Substitutions in a minibinder against FMN reductase

The target was FMN reductase from Bacillales: MAKVTIINGSPTPGSRLTAVLSLTEELLGKEGFEVRHLNVGELPPEDLIHTKFESGAIVKANAMVAEADAVVVASPVYQASYTGVLKTFLDLIPQKGLAGKVVLPLFIGGSLAHLLTIDYALKPVLSVLGARYILGGVYTVDSQVVRKEEGGYEIAEELKLRLEENVKELVRETKLRQQSS

The starting binder was: QSKYERAEDHIRGSYRRLQRYADNGEISDEQFMELLGRLMARFEPLLEENDYEVTAEQFEEIFDEVMAEYLQ

The two are predicted to dock like this:
Amino acid sequence: MAKVTIINGSPTPGSRLTAVLSLTEELLGKEGFEVRHLNVGELPPEDLIHTKFESGAIVKANAMVAEADAVVVASPVYQASYTGVLKTFLDLIPQKGLAGKVVLPLFIGGSLAHLLTIDYALKPVLSVLGARYILGGVYTVDSQVVRKEEGGYEIAEELKLRLEENVKELVRETKLRQQSS
Amino acid sequence: QSKYERAEDHIRGSYRRLQRYADNGEISDEQFMELLGRLMARFEPLLEENDYEVTAEQFEEIFDEVMAEYLQ
Repeated sequence: MAKVTIINGSPTPGSRLTAVLSLTEELLGKEGFEVRHLNVGELPPEDLIHTKFESGAIVKANAMVAEADAVVVASPVYQASYTGVLKTFLDLIPQKGLAGKVVLPLFIGGSLAHLLTIDYALKPVLSVLGARYILGGVYTVDSQVVRKEEGGYEIAEELKLRLEENVKELVRETKLRQQSS
Repeated sequence: QSKYERAEDHIRGSYRRLQRYADNGEISDEQFMELLGRLMARFEPLLEENDYEVTAEQFEEIFDEVMAEYLQ
């Protein structure tokens, strides 16, 4: 069974990104993937800030990444980039820790004008970590995920379809690369 | 293909076009970063004003205008 780890770089629970990731997890599960969710914000801050590579929490988080055949890297746009929270964990991934894995970026922001943060900020870091199969990703505009009066979020239909397409692409590319290796 | 996906293609097309200027030695790394910022600043109102219904021609026009203003 293929494994996917979602590296969630959001510092806040219950966000619009959480809704997008919940749907993504459901779609990946329907494709037969074992899904693991790594919430970086729940890791001990001392371990992240002081780069405690050997701590139990960091070793366990890195094992989730090492065991994955595919990785979803998710973040809101903060200051024309991904979050500092995400970067503190990416700094702790071992050399070539993303080698052989298919990576799907999932970003959210107020304006699509910031799409290129995936290209100029995230992809270079992923490439140094050995990722060679980085999909174009899904950039969600905040207005596509609307807070419901009764609580929770409603995701625009076209975004749902796009997530389905990107999950299928992630699955296809993951299986193709497993056959090639 | 959704209007968001088409807009993404146009934004990334502009990025690759700017990268070619840098690859050809027509602009420095510092100029690349400045021009990228200027392009993104022009793309934001374009996207908002058109509710993401945008064309390649609109992006090409913005690109040409930004380059003409900066590299003259």

All structures were computed rather than measured, as were all effects, which came from comparing predicted interfaces.

After E44->N, the binder was predicted to hold the target more loosely than the incumbent (the best design so far, here the starting one). In binder helix 2, E44 had rested against target S111 and A113. The shorter asparagine made a hydrogen bond to S111 but gave up that packing, apparently a poor exchange.

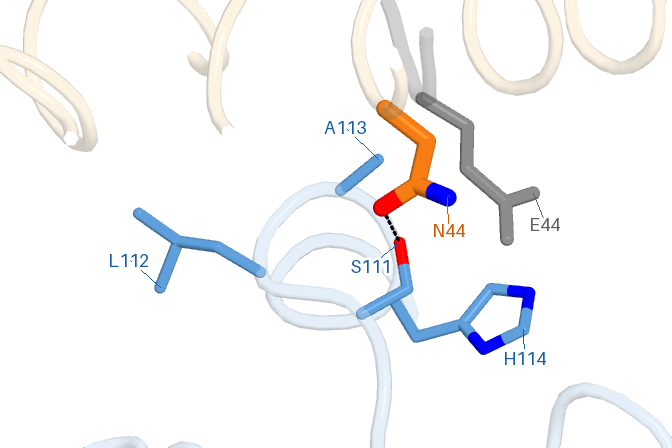
E44->N, with the old side chain in gray, the new one in orange and target S111, L112, A113 and H114 in blue. The close-ups each come from a single predicted structure, whose polar contacts are dashed; a bond that most other predictions lack is treated as absent in the text.

Per the model, Y4->F + R12->L probably impaired recognition of the target. In helix 1, F4 kept target Q144 and traded E158 for V141. L12 still touched target L115, but lacked the arginine's salt bridge to D119 and hydrogen bond to the G136 backbone. Those polar losses may have outweighed a new hydrogen bond from binder Y52 to the target L112 backbone, although neither substitution was tested alone.

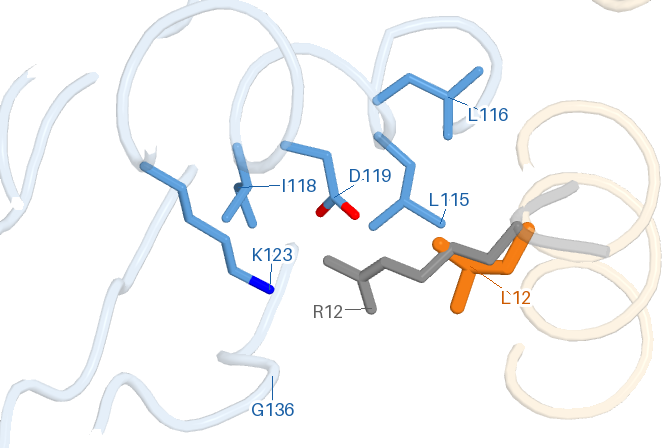
R12->L beside target L115, D119, K123 and G136.

In the E8->W + M40->F variant, predicted recognition was far poorer than in the incumbent. E8 in helix 1 had lain against target L112 and L115 and paired with R162, while M40 in helix 2 had met target H114 and Y120. The variant could not be placed reliably on the target, so lost charge pairing and crowding by the rings remained conjectures.

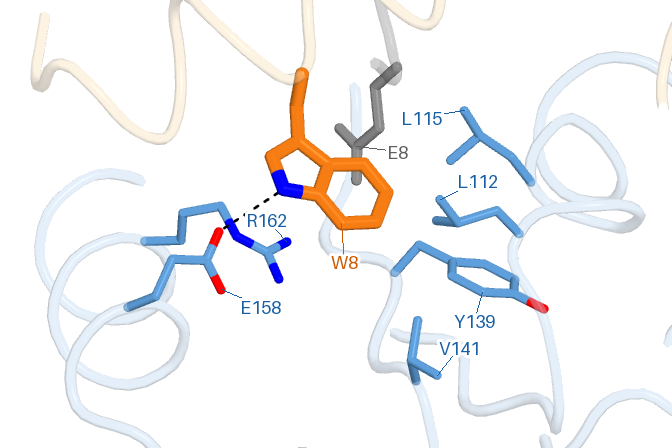
E8->W among target L112, L115, Y139 and R162.

In the presence of E8->N + M40->L, modelled binding appeared diminished. The neutral N8 kept target L115 but lost L112 and the R162 salt bridge, and L40 only grazed target A113, L116 and Y120. Binder E5 also lost its bridge to R162, and binder E44 came off A113. Both new side chains were shorter, suggesting that reach mattered as well as charge.

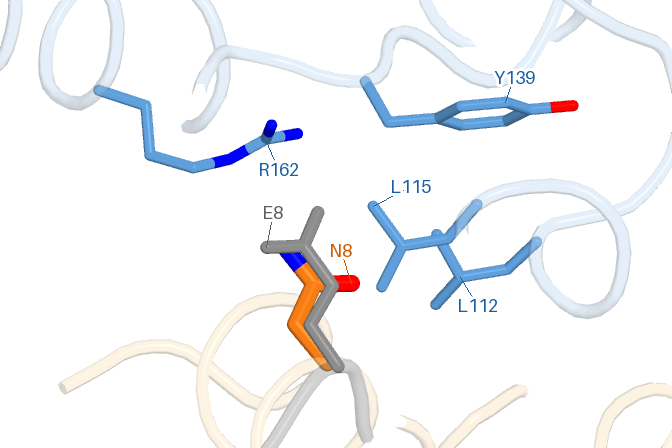
E8->N near target L112, L115, Y139 and R162.

Computed binding after Y15->L was much weaker. The helix 1 tyrosine had covered target L116 and D119, whereas leucine touched L116 and Y120, which binder F32 now also reached. Binder R12 moved away from the like charge of target K123, but lost its packing against D119 and its hydrogen bond to G136. The ring may therefore have helped to seat the neighbouring arginine.

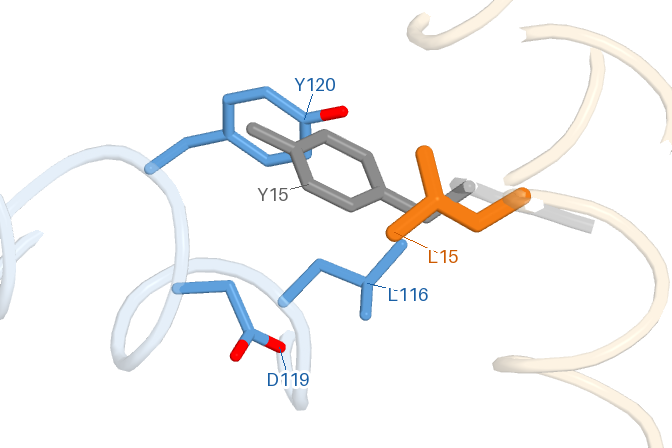
Y15->L with target L116, D119 and Y120.

After I11->V + Y52->F, the binder's predicted grip was looser than the incumbent's. I11 in helix 1 had spanned target L112, L115 and L116, but the smaller valine reached only L116. F52, in a loop, preserved the contacts with target L112 and V141. Binder M40 gained target L116, while binder R12 and E44 lost packing against target D119 and A113, respectively. Thinner coverage of the leucine patch was a plausible cause, though not an isolated one.

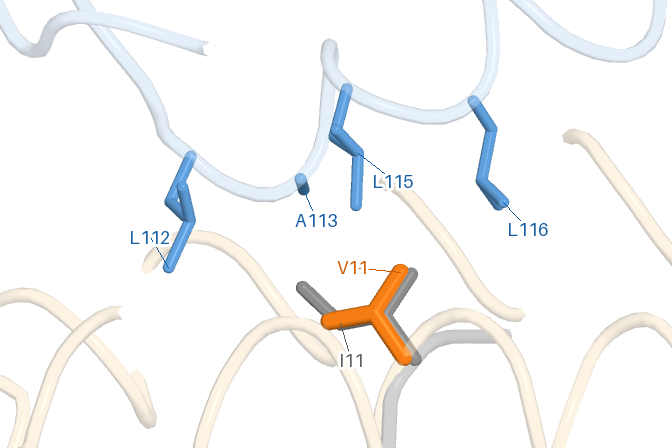
I11->V facing target L112, A113, L115 and L116.

According to the model, E8->Y probably impaired recognition severely. The tyrosine still met target L112 and L115, but packing and a hydrogen bond replaced the salt bridge to R162, and the binder shifted. Binder S2 gained hydrogen bonds to target E165, and binder Y4 left target Q144 and picked up L161. Binder E5 lost its bridge to R162, and binder I11 lost L112. The site seemed to accept a ring only by disturbing its neighbours.

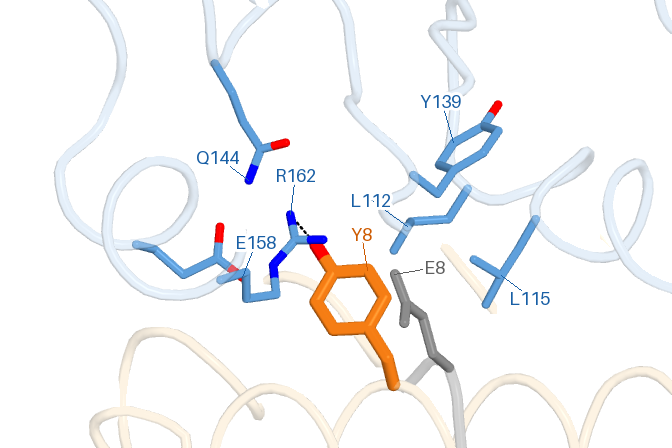
E8->Y alongside target L112, L115, Q144 and R162.

In the E8->W + L36->F variant, computed recognition fell far below the incumbent's. The pair removed the acid facing target R162 and enlarged the helix 2 residue that had leaned on target Y120. No dependable arrangement of the complex emerged, so contacts could not apportion the loss.

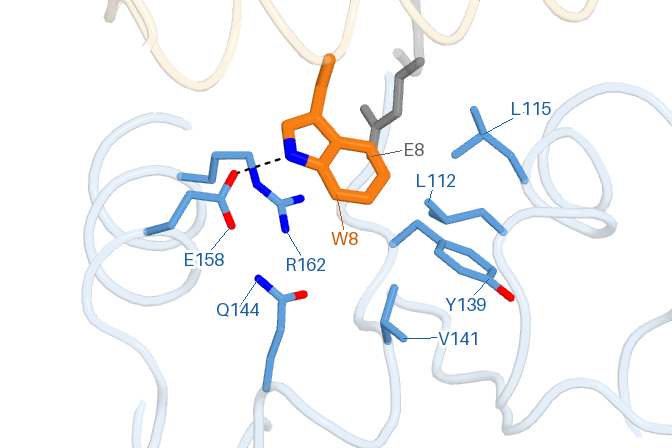
E8->W surrounded by target L112, L115, V141 and R162.

With M40->V + E48->V present, predicted binding appeared greatly diminished, and the binder's placement became uncertain. Both positions lay in helix 2, where E48 had made no lasting target contact. Valine may have been too short to reach target H114 and Y120 as M40 had, and its branched side chain could have destabilized the helix at either site.

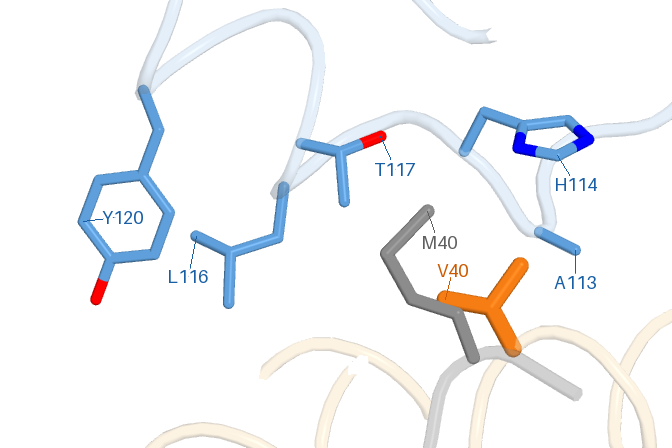
M40->V near target A113, H114, L116 and Y120.

Predicted binding after Y15->W was about the same. Tryptophan retained target L116 and D119 and added Y120. Together with the leucine result, this suggested that a broad aromatic face mattered more here than the tyrosine hydroxyl. The incumbent kept Y15.

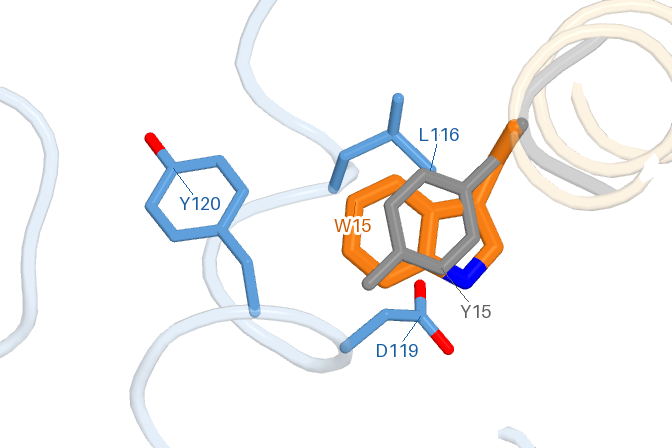
Y15->W against target L116, D119 and Y120.

After L36->F alone, the binder was expected to hold the target far more loosely than the incumbent. The model found no convincing way to seat it. The space beside target Y120 may have suited leucine but not a larger, rigid ring, and this substitution could by itself have accounted for the earlier loss with E8->W + L36->F.

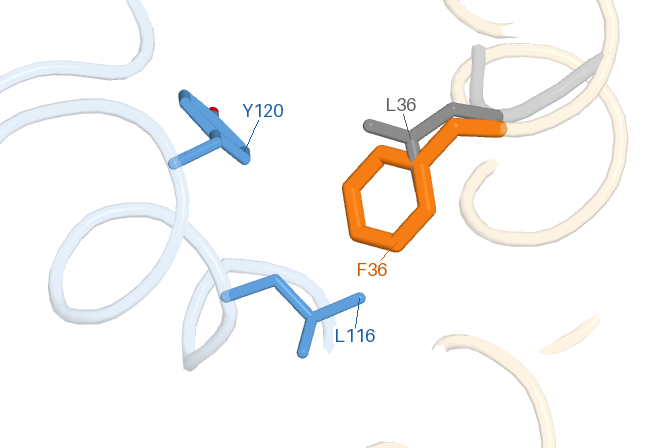
L36->F laid onto the earlier design's pose, with target L116 and Y120.

Per the model, Y4->S + E8->R probably did great harm to recognition. Serine removed the ring that had touched target Q144 and E158, and arginine put a positive charge where E8 had paired with target R162. Repulsion and lost packing were reasonable inferences, but there was no trustworthy complex in which to check them.

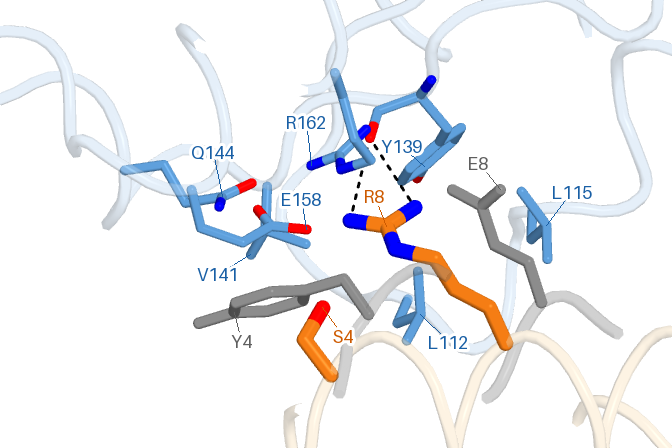
Y4->S + E8->R with target L112, L115, Q144, E158 and R162.

In the Y52->V variant, predicted recognition was improved over the incumbent. The loop tyrosine had lain against target L112 and V141, whereas valine only brushed L112. The contacts did not explain the gain, though a smaller residue may have let the loop settle more easily. This variant became the incumbent.

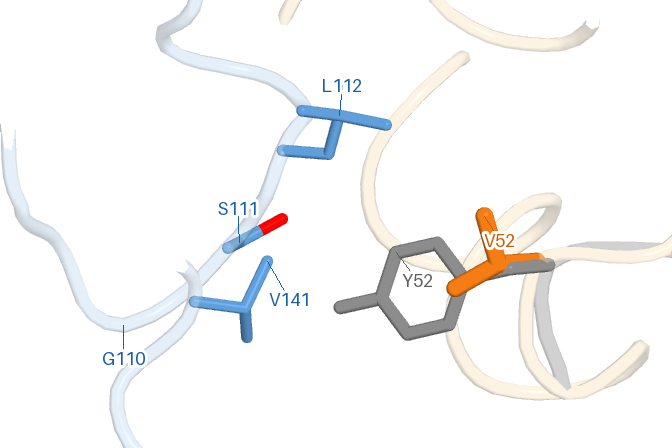
Y52->V next to target G110, S111, L112 and V141.

In the presence of G13->S, modelled binding appeared essentially unaffected. Neither residue at this helix 1 position engaged the target consistently. A hydrogen bond formed between binder S2 and target E158 without evident benefit, and the substitution was not carried forward.

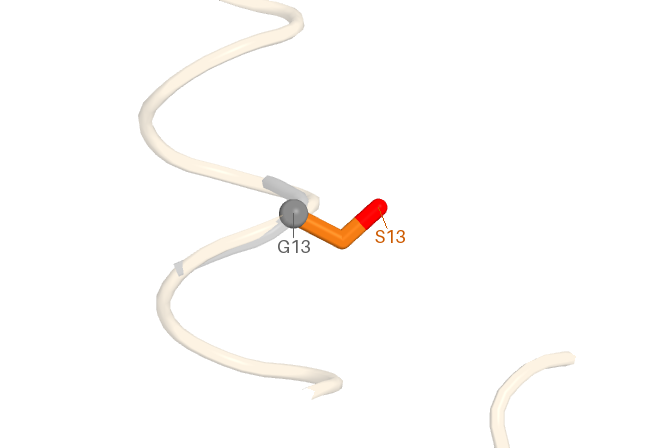
G13->S, with no target residue close enough to draw.

Computed binding after A22->R + I27->V was stronger. Position 22 in helix 1 and position 27 in the following loop had no persistent target contact before or after, so the interface offered no explanation. An effect on the binder's own fold was possible. Both substitutions joined V52 in the incumbent.

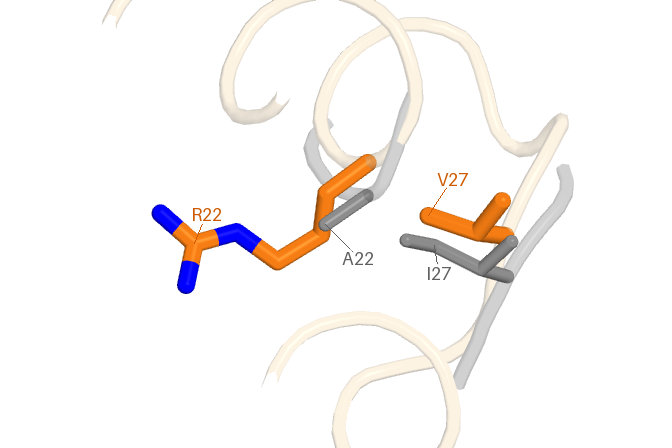
A22->R + I27->V, with no target residue within drawing range.

After H10->Y + D29->A, the binder was predicted to hold the target more tightly than the incumbent. Neither position 10 in helix 1 nor position 29 in helix 2 touched the target steadily, and binder E5 even lost its salt bridge to target R162. The gain may have been indirect, perhaps through helix stability, and could not be assigned to either substitution. Both were carried forward.

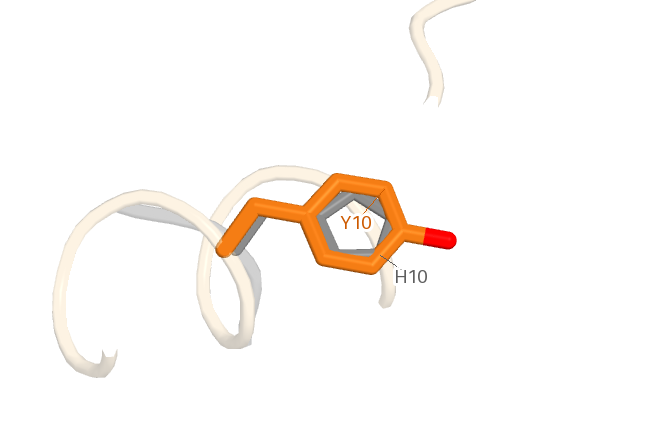
H10->Y, with no target residue near enough to show.

The model indicated that E5->R + Y15->L probably impaired recognition heavily, and it left the binding geometry unresolved. In the incumbent, E5 in helix 1 had touched target R162 and sat near the like-charged E165, while binder Y15 had covered target L116, D119 and Y120. Arginine might have been repelled by R162, but Y15->L had already been very costly alone, so the role of E5->R stayed unknown.

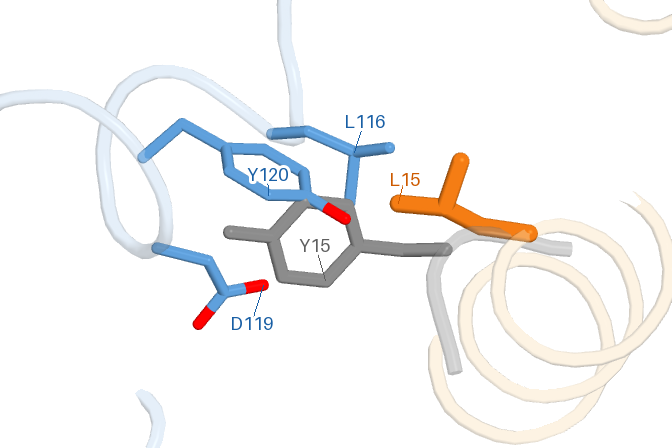
Y15->L beside target L116, D119 and Y120.

In the E44->F + E53->D variant, predicted recognition was poorer than in the incumbent. F44 met target S111 and A113 as glutamate had, and loop position 53 made no regular target contact with either acid. The contacts left the loss unexplained, and the pair was dropped.

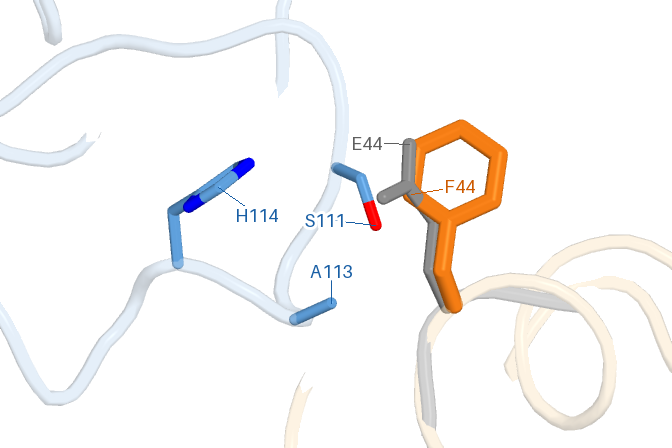
E44->F with target S111, A113 and H114.

The best design overall carried H10->Y + A22->R + I27->V + D29->A + Y52->V and was predicted to bind far better than the start, with a confidently modelled interface: QSKYERAEDYIRGSYRRLQRYRDNGEVSAEQFMELLGRLMARFEPLLEENDVEVTAEQFEEIFDEVMAEYLQ

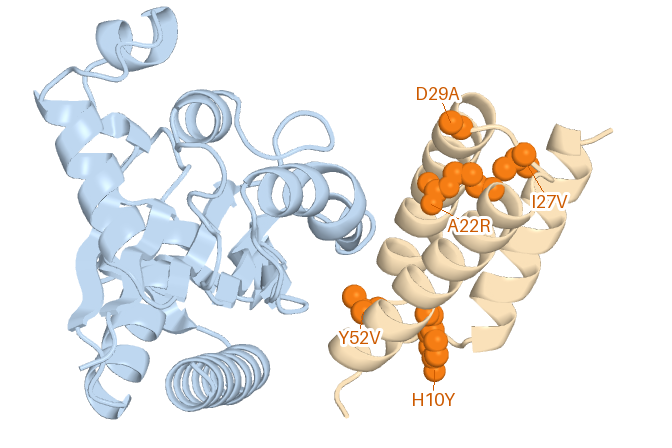
The final complex, with the target in pale blue, the binder in pale orange and side chains that differ from the start as orange spheres.

The predictions favored a binder whose helix 1 covered the hydrophobic patch of target L112, L115 and L116 and matched the charges beside it. That meant an isoleucine-sized aliphatic residue at binder position 11, glutamate at 8 for target R162, arginine at 12 for target D119 and the G136 backbone, and tyrosine or tryptophan at 15. Binder Y4 extended this face to target V141, Q144 and E158, while the salt bridge from binder E5 seemed dispensable. On helix 2, the model favored leucine at 36 for target Y120, the long, flexible methionine at 40 for target H114 and Y120, and glutamate at 44 for target S111 and A113. Binder L47 touched target L112 and A113 but was never varied, and the preferences at 4, 11, 12 and 40 rested only on paired substitutions.

The predictions argued against a ring or loss of the acid at binder position 8, leucine at 15, phenylalanine at 36 and shorter side chains at the main contacts. They favored keeping that core intact, placing the smaller valine at 52, and seeking further gains at positions outside the interface.